# Nanobody replacements against an archaeal thioredoxin-like protein

Target, a thioredoxin-like fold domain-containing protein from Archaea (possibly a single domain of it): MKIEVFHSDPPCKKCQKSSEIAKKVAEEFEDITVEDFGPNDGRFDELGIMMTPTTVIEEQILKQGGVPREEEVRKAIQKFKGD

Starting nanobody: EVQLVESGGGLVQAGDSLRLSCTASGRDLSNSADAWFRQAPGKEREFVSVINLPNGIIDYADSVRGRFSISADSAKNTVYLQMNSLKPEDTAVYYCAVRELDSGGQGAFGGDEIHWGQGTQVTVSS

Predicted complex (target, then binder):
């Protein structure tokens, strides 16, 4: 399972917090990869990212233009894992 | 200069459908990502849907997934948001946004502006 966090360059405070939350919650589960992307990455254009921070789980935008709550990240992981 | 005009908003009953349109002028949409955001009174602007026009990738916020559909008509330089099974919770001002995908000099957000429309009001009564 892949979590993608899209951040400004340099990463803003909200961007840093989004990455920290994703990594913290990912540790509660097995086989979760968290990747960070800056605005010069083609992944921004591919997914049409409009605002930062943006959190994506399994190719679906969980939150764009804000920091997700830990509970939102956890529930999204559980949803895709079938738990 | 890019100008975006939203239309199609209005007052409807729960369960009704509406189709919003976002028409660009001053520049075509052929190499852009187009999105809808909405803002209810007292709330932050939230993501609704996005389409990457060159590659056709589409996404939706979970709260609208299965009810809303984004599409484009490149000949008319227009992006649509079809909103079905509307709920009172969908009440908001809906904004169209455009980002150019092949801008130069800086990264996607560095020197490239997101262009916003003026917004169109959608009100869903119970």
């Amino acid at each position: 399972m892949k979590i993608e966090v899209f951040h400004s360059d340099p990463p803003c405070k909200k961007c840093q917090k989004s990455s920290e939350i994703a990594k913290k919650v990912a540790e509660e589960f097995e086989d979760i990869t968290v990747e960070d992307f800056g605005p010069n990455d083609g992944r921004f254009d591919e997914l049409g990212i409009m605002m930062t921070p943006t959190t994506v789980i399994e190719e679906q935008i969980l939150k764009q233009g804000g920091v997700p709550r830990e509970e939102e990240v956890r529930k999204a992981i559980q949803k895709f894992k079938g738990d | 200069e890019v100008q975006l005009v939203e239309s199609g908003g209005g007052l409807v009953q729960a369960g009704d459908s509406l189709r919003l349109s976002c028409t660009a002028s001053g520049r075509d949409l052929s190499n852009s990502a187009d999105a809808w955001f909405r803002q209810a009174p007292g709330k932050e602007r939230e993501f609704v849907s996005v389409i990457n026009l060159p590659n056709g990738i589409i996404d939706y916020a979970d709260s609208v997934r299965g009810r809303f559909s984004i599409s484009a008509d490149s000949a008319k330089n227009t992006v649509y948001l079809q909103m079905n099974s509307l709920k009172p919770e969908d009440t908001a001002v809906y904004y169209c946004a455009v980002r150019e995908l092949d801008s130069g000099g800086q990264g996607a957000f560095g020197g490239d502006e997101i262009h916003w429309g003026q917004g169109t009001q959608v009100t869903v009564s119970s």

The site spans target loop residues Asp9, Pro39, Asn40, Gly48 to Thr52 and Glu59, helical residues Phe44 to Leu47 and Lys79, and strand residues Gln60, Ile61, Lys63 and Gln64. Numbering runs sequentially along each chain and follows no antibody scheme.

All structures and binding effects described here are computed, and none is measured. Each round modifies the working design, the best nanobody so far, and is compared with it.

## Round 1: p.Gly111Glu

Binder Gly111, in CDR3, has no stable contact with the target. Glutamate here is predicted to improve binding and enters the working design.

Glu111 rests against target Met51 and hydrogen bonds to both the backbone and side chain of Thr52, while binder Phe109 loses contact with target Ile49. The gain probably comes from giving that loop a hydrogen bond acceptor where glycine offers no side chain.

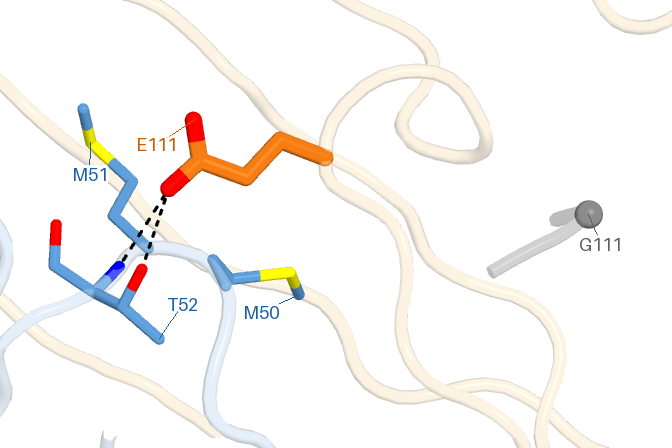
The p.Gly111Glu replacement near target Met50, Met51 and Thr52, with the old binder overlaid on the new pose, the old residue gray, the new one orange and the target blue. Dashes in these pictures mark polar contacts in a single prediction; the text goes by what most predictions agree on, which may be fewer bonds.

## Round 2: p.Leu101Val

In CDR3, Leu101 lies against target Asp45. The calculation is indifferent to valine, so leucine stays.

Val101 keeps that contact, although binder Glu111 loses its packing with target Met51. The shorter branched side chain apparently covers Asp45 well enough.

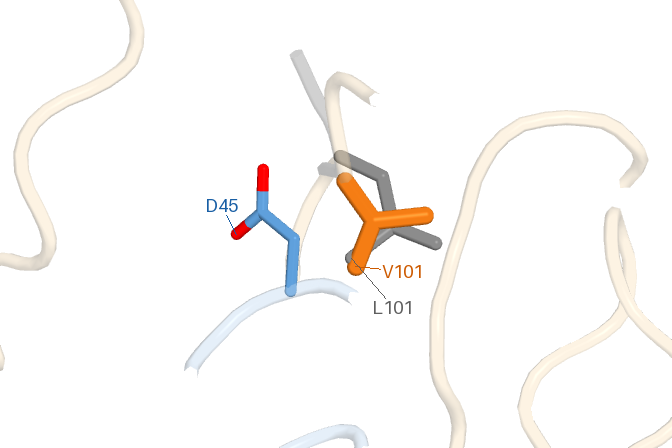
The p.Leu101Val replacement beside target Asp45.

## Round 3: p.Ile57Val, p.Arg99Asn and p.Phe109Gly

Ile57 in CDR2 only grazes target Glu46. Arg99 in CDR3 forms a salt bridge with target Asp45, hydrogen bonds to the backbone of Phe44 and Ile49, and lies against Met50. Binder Phe109 contacts target Pro39, Phe44, Met50 and Thr52, and shares a backbone hydrogen bond with Pro39. The combination is strongly disfavored by the calculation and is dropped.

The variant cannot be placed reliably on the target. Removing both a charged anchor and an aromatic ring is a plausible cause, but this round cannot apportion the loss.

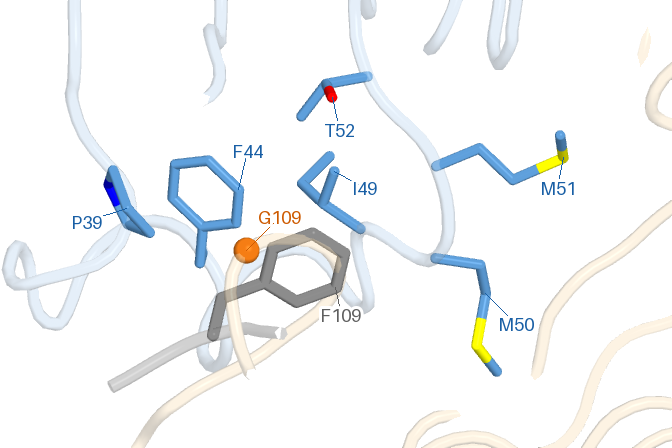
The p.Phe109Gly replacement with target Pro39, Phe44 and Ile49 to Thr52.

## Round 4: p.Arg99Val

Only binder Arg99 changes here, the residue that links target Phe44, Asp45, Ile49 and Met50. Valine is predicted to impair binding severely, and arginine is retained.

No trustworthy complex emerges. Valine is short, uncharged and has no side-chain hydrogen bond donors, so the loss of arginine's polar network is the likely explanation.

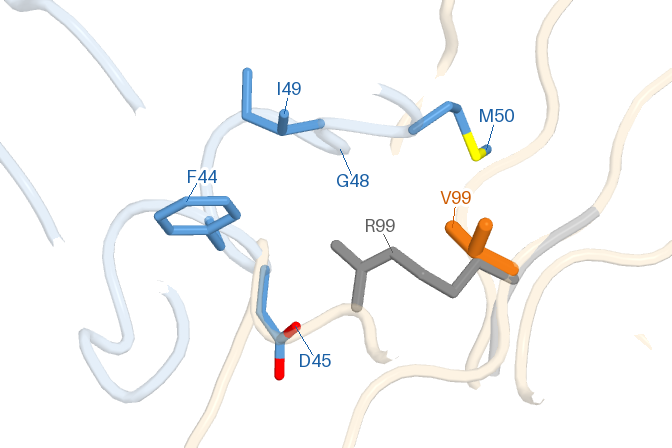
The p.Arg99Val variant overlaid on the earlier pose, with target Phe44, Asp45 and Gly48 to Met50.

## Round 5: p.Asn52Arg and p.Arg99Leu

Asn52 in CDR2 hydrogen bonds to the backbone of target Asp45 and Glu46, while binder Arg99 holds its salt bridge and backbone bonds. This pair is expected to hurt binding badly and is discarded.

The binding mode is again uncertain. Leucine cannot supply the polar contacts of Arg99, and a new arginine at 52 does not rescue the design. Its own effect remains unknown.

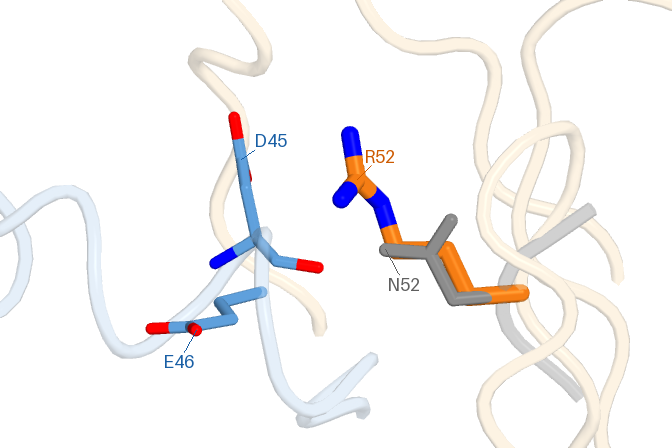
The p.Asn52Arg replacement near target Asp45 and Glu46, with the variant overlaid on the earlier pose.

## Round 6: p.Ala97Arg

Ala97, at the base of CDR3, just brushes target Met50. Arginine is computed to be highly unfavorable, so alanine remains.

The calculation finds no convincing placement. Binder Ala35, Phe37 and Ile114 already gather around target Met50, and a long, charged side chain probably fits poorly in this nonpolar space.

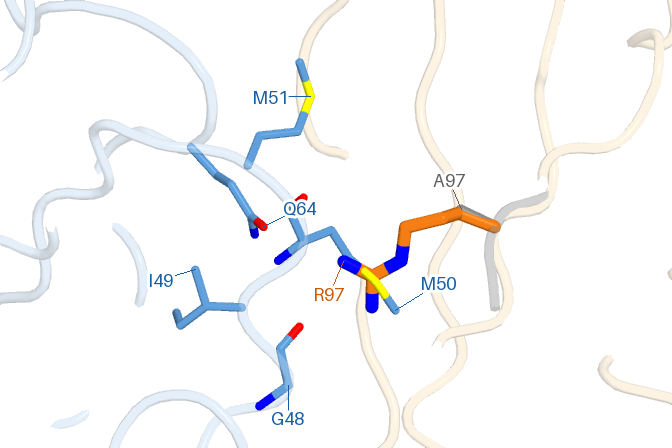
The p.Ala97Arg variant overlaid on the earlier pose, with target Gly48 to Met51 and Gln64.

## Round 7: p.Asp34Ala and p.Ile57Arg

Asp34 in CDR1 has marginal contact with target Met50, as does binder Ile57 with target Glu46. Together the replacements are predicted to boost binding, and both are kept.

Ala34 remains marginal. Arg57 lies along target Leu47 and forms a salt bridge and a backbone hydrogen bond with Glu59. It also approaches the like-charged target Arg43, and binder Asn55 loses its bond to target Glu46. Pairing with Glu59 is a plausible benefit, though removing the charge at 34 may also contribute.

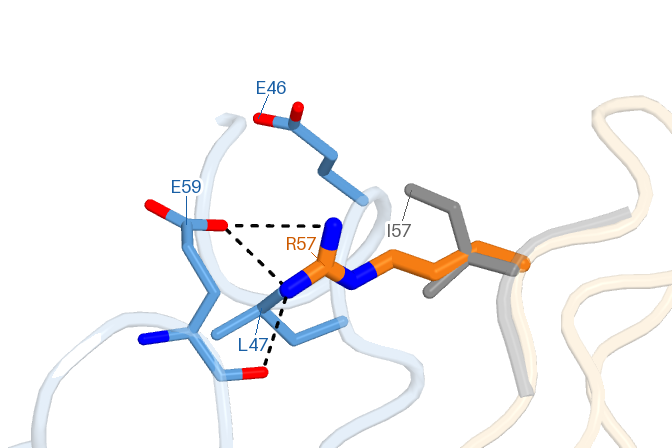
The p.Ile57Arg replacement with target Glu46, Leu47 and Glu59.

## Round 8: p.Asn52Val

Binder Asn52 hydrogen bonds to the target backbone at Asp45 and Glu46. Valine is favored by the calculation and joins the working design.

Val52 gives up those bonds and only skims target Asp45 to Gly48. Elsewhere, binder Glu111 regains a hydrogen bond to target Thr52. The local contacts do not explain the improvement, but they suggest that asparagine's bonds are dispensable.

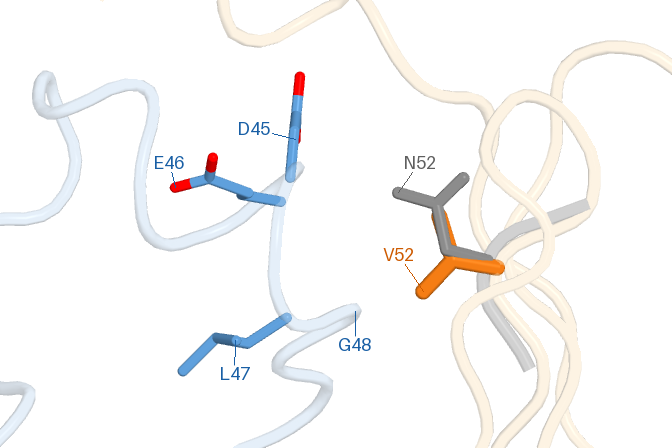
The p.Asn52Val replacement beside target Asp45 to Gly48.

## Round 9: p.Ala34Met

Binder Ala34 makes minimal contact with target Met50. Methionine leaves predicted binding essentially unchanged and is not adopted.

Met34 hardly reaches the target either, so its extra length seems to add no useful contact.

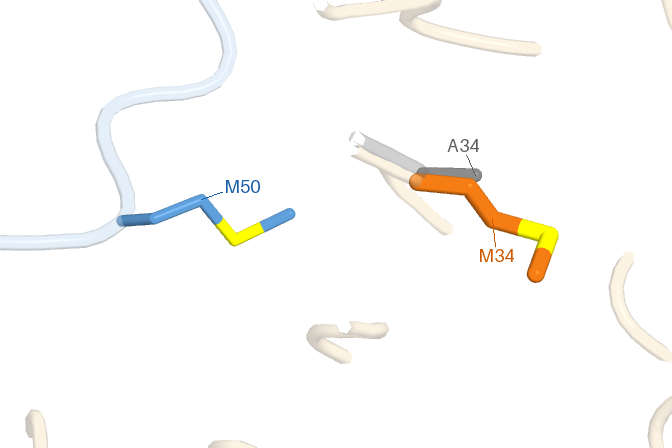
The p.Ala34Met replacement near target Met50.

## Round 10: p.Gly107Ser and p.Ala108Arg

Gly107 and Ala108 in CDR3 both lightly touch target Pro39 and Asn40. The double replacement is expected to help binding and is carried forward.

Ser107 hydrogen bonds to target Asp45 and Arg108 to target Asn40. Binder Arg57 adds a bond to the backbone of target Leu47, while binder Asp59 and Trp116 lose packing with target Ile61 and Met51, respectively. New donors probably suit this polar edge, though neither replacement is tested alone.

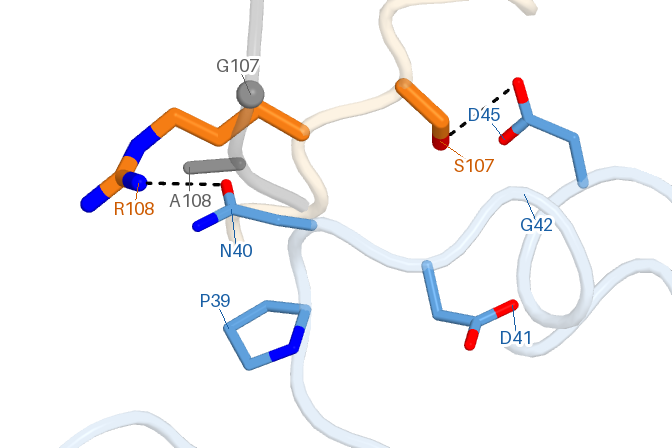
The p.Gly107Ser and p.Ala108Arg replacements with target Pro39 to Gly42 and Asp45, the old binder overlaid on the new pose.

## Round 11: p.Asp28Thr, p.Glu113Lys and p.Ile114Val

Neither Asp28 in CDR1 nor Glu113 in CDR3 has a lasting target contact, while binder Ile114 rests on target Met50. The set is computed to be favorable, and all three enter the working design.

Thr28 and Lys113 still make no stable contact. Val114 keeps the contact with target Met50, and framework Trp116 returns to target Met51. A more positive binder may suit the site's acidic residues, but the contacts reveal no clear cause.

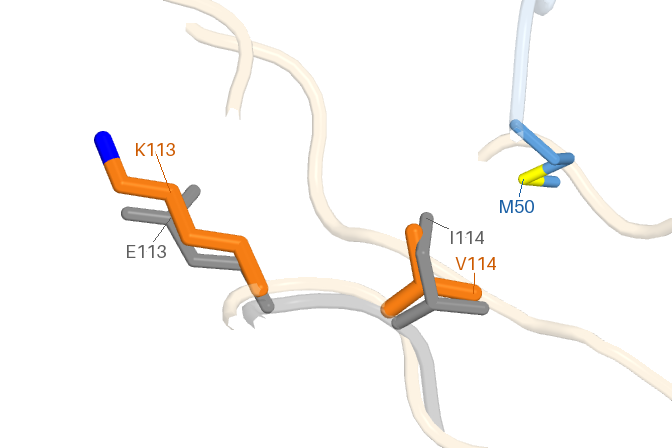
The p.Ile114Val and p.Glu113Lys replacements with target Met50.

## Round 12: p.Asp59Gly and p.Asp102Thr

Asp59 in CDR2 sits against target Gln60 and hydrogen bonds to the backbone of Ile61. Asp102 in CDR3 bonds through its own backbone to target Asp45. The pair is predicted to diminish binding and is set aside.

Thr102 preserves the backbone bond, but Gly59 has no stable contact, and binder Asn55 loses its bond to target Glu46, which had re-formed since round 7. Losing the hold on the target strand is the likelier cause, although the replacements are not separated.

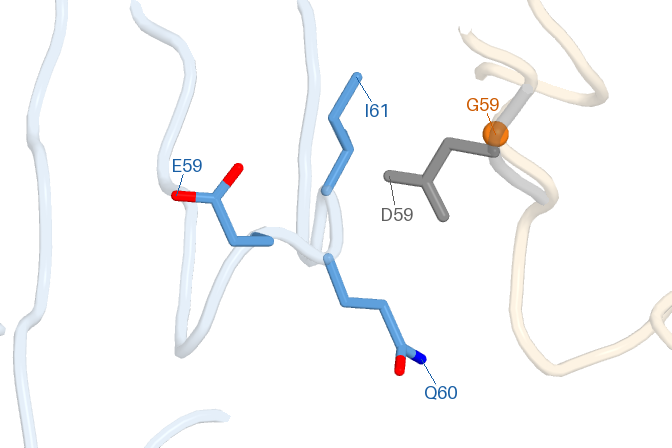
The p.Asp59Gly replacement with target Glu59, Gln60 and Ile61.

## Round 13: p.Asp102Glu

Binder Asp102 contacts target Asp45 through a main-chain hydrogen bond. With glutamate, computed binding is about the same, so aspartate stays.

Glu102 makes the same bond, as Thr102 does. A contact made by the backbone plausibly depends little on side-chain length.

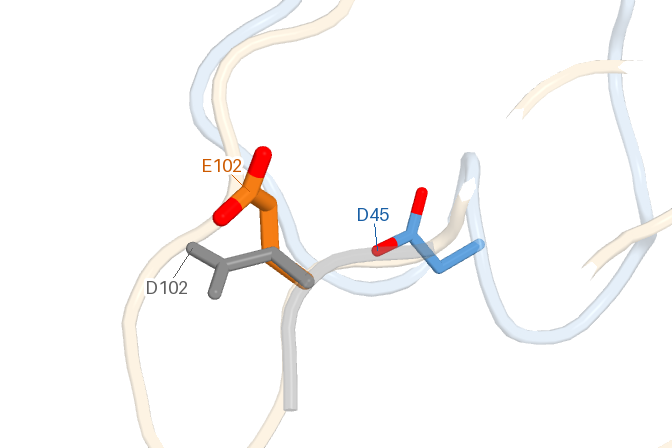
The p.Asp102Glu replacement beside target Asp45.

## Round 14: p.Phe109Lys

Binder Phe109 nestles among target Pro39, Phe44, Ile49, Met50 and Thr52, with a backbone bond to Pro39. Lysine is disfavored by the calculation and is not kept.

Lys109 holds none of these contacts. Binder Arg99, Ser107 and Arg65 also lose interactions, despite new packing by Ala97 and Arg99. A flexible, charged chain is probably a poor substitute for a flat ring in this largely hydrophobic patch.

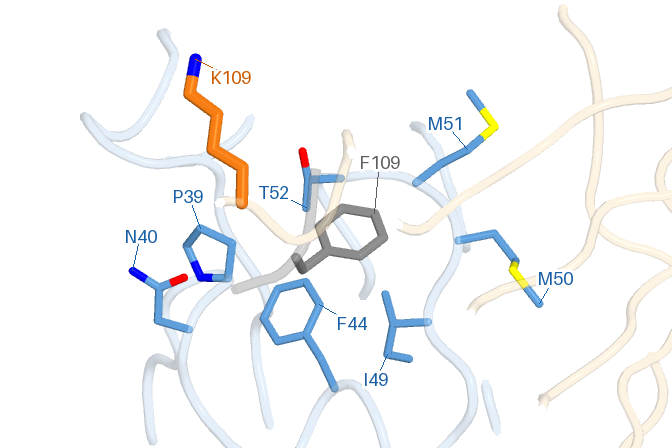
The p.Phe109Lys replacement with target Pro39, Asn40, Phe44 and Ile49 to Thr52.

## Round 15: p.Ala33Lys

Ala33 in CDR1 lies just within reach of target Gly48 and Met50. The calculation predicts that lysine impairs binding, so alanine is retained.

Lys33 contacts both, forms a salt bridge with target Asp45 and bonds to the backbone of Ile49. Meanwhile, binder Arg99 loses its salt bridge to Asp45 and its bond to Phe44, gaining one to the Met50 backbone. Binder Asp102 ends up near the like-charged Asp45, and binder Asn55 releases target Glu46. Lysine seems to compete for Arg99's partners, at a cost its own contacts do not repay.

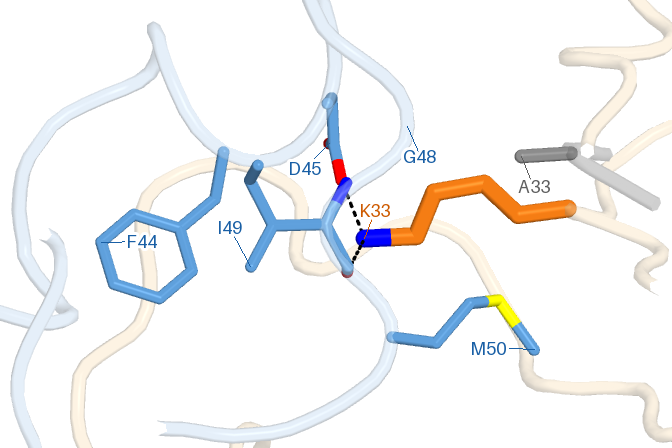
The p.Ala33Lys replacement with target Phe44, Asp45 and Gly48 to Met50.

## Round 16: p.Phe109Tyr

Binder Phe109 occupies the patch formed by target Pro39, Phe44, Ile49, Met50 and Thr52. Tyrosine is computed to be roughly neutral, and phenylalanine stays.

Tyr109 keeps most of that packing and adds hydrogen bonds to the backbone of target Met50 and Met51. However, binder Glu111 loses its contacts with target Met51 and Thr52. The ring appears to fit, with the hydroxyl trading one set of bonds for another.

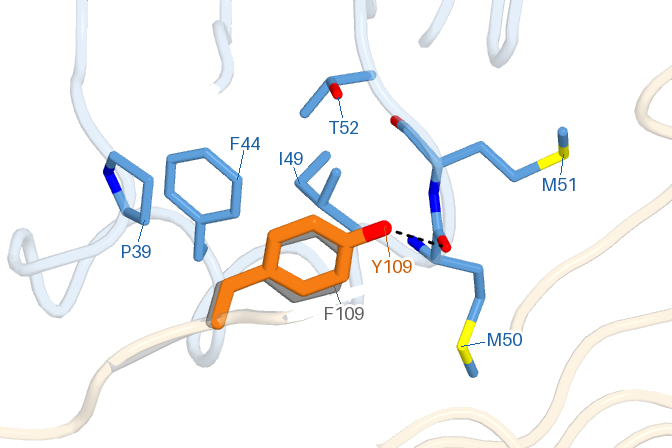
The p.Phe109Tyr replacement with target Pro39, Phe44 and Ile49 to Thr52.

## The resulting design

The best design overall is the one from round 11: EVQLVESGGGLVQAGDSLRLSCTASGRTLSNSAAAWFRQAPGKEREFVSVIVLPNGRIDYADSVRGRFSISADSAKNTVYLQMNSLKPEDTAVYYCAVRELDSGGQSRFGEDKVHWGQGTQVTVSS

It carries p.Asp28Thr, p.Asp34Ala, p.Asn52Val, p.Ile57Arg, p.Gly107Ser, p.Ala108Arg, p.Gly111Glu, p.Glu113Lys and p.Ile114Val. The calculation favors it greatly over the starting nanobody and models its interface with confidence. In this complex, binder Arg108 also forms a salt bridge with target Asp9.

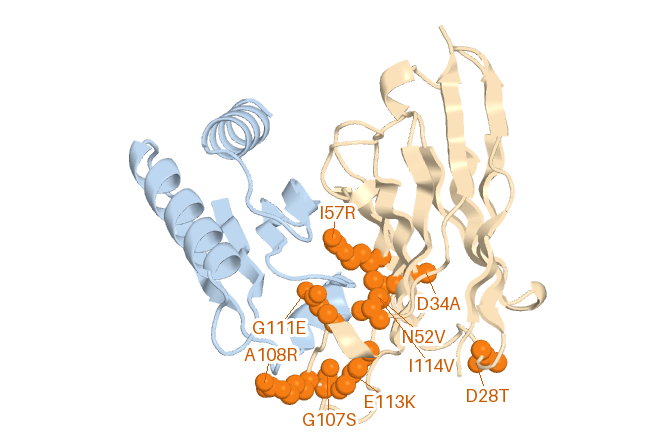
The whole final complex, with the target pale blue, the binder pale orange and side chains that differ from the start as orange spheres.

## What this target wants from a binder

At the center, the predictions favor arginine at binder position 99, to engage target Asp45 and the nearby backbone, and an aromatic ring at 109, either phenylalanine or tyrosine. Target Met50 and Met51 are covered by nonpolar binder residues Ala35, Phe37, Val114 and Trp116. Binder Phe47 covers target Ile61 and Gln64, and binder Asp62 pairs with target Lys79.

Around the rim, they favor glutamate at 111 for target Thr52, and valine over asparagine at 52. With less certainty, since each changed alongside another residue, they support binder Arg57 for target Glu59, Ser107 and Arg108 for target Asp45, Asn40 and Asp9, and keeping binder Asp59 against the target strand. Binder positions 34, 101 and 102 tolerate the replacements tested alone in rounds 9, 2 and 13.

The predictions argue against removing Arg99, putting lysine at 109, or replacing the alanines at 33 and 97 with long basic side chains. Added positive charge appears useful at the edge of the site, and costly where it crowds target Met50 or competes with binder Arg99.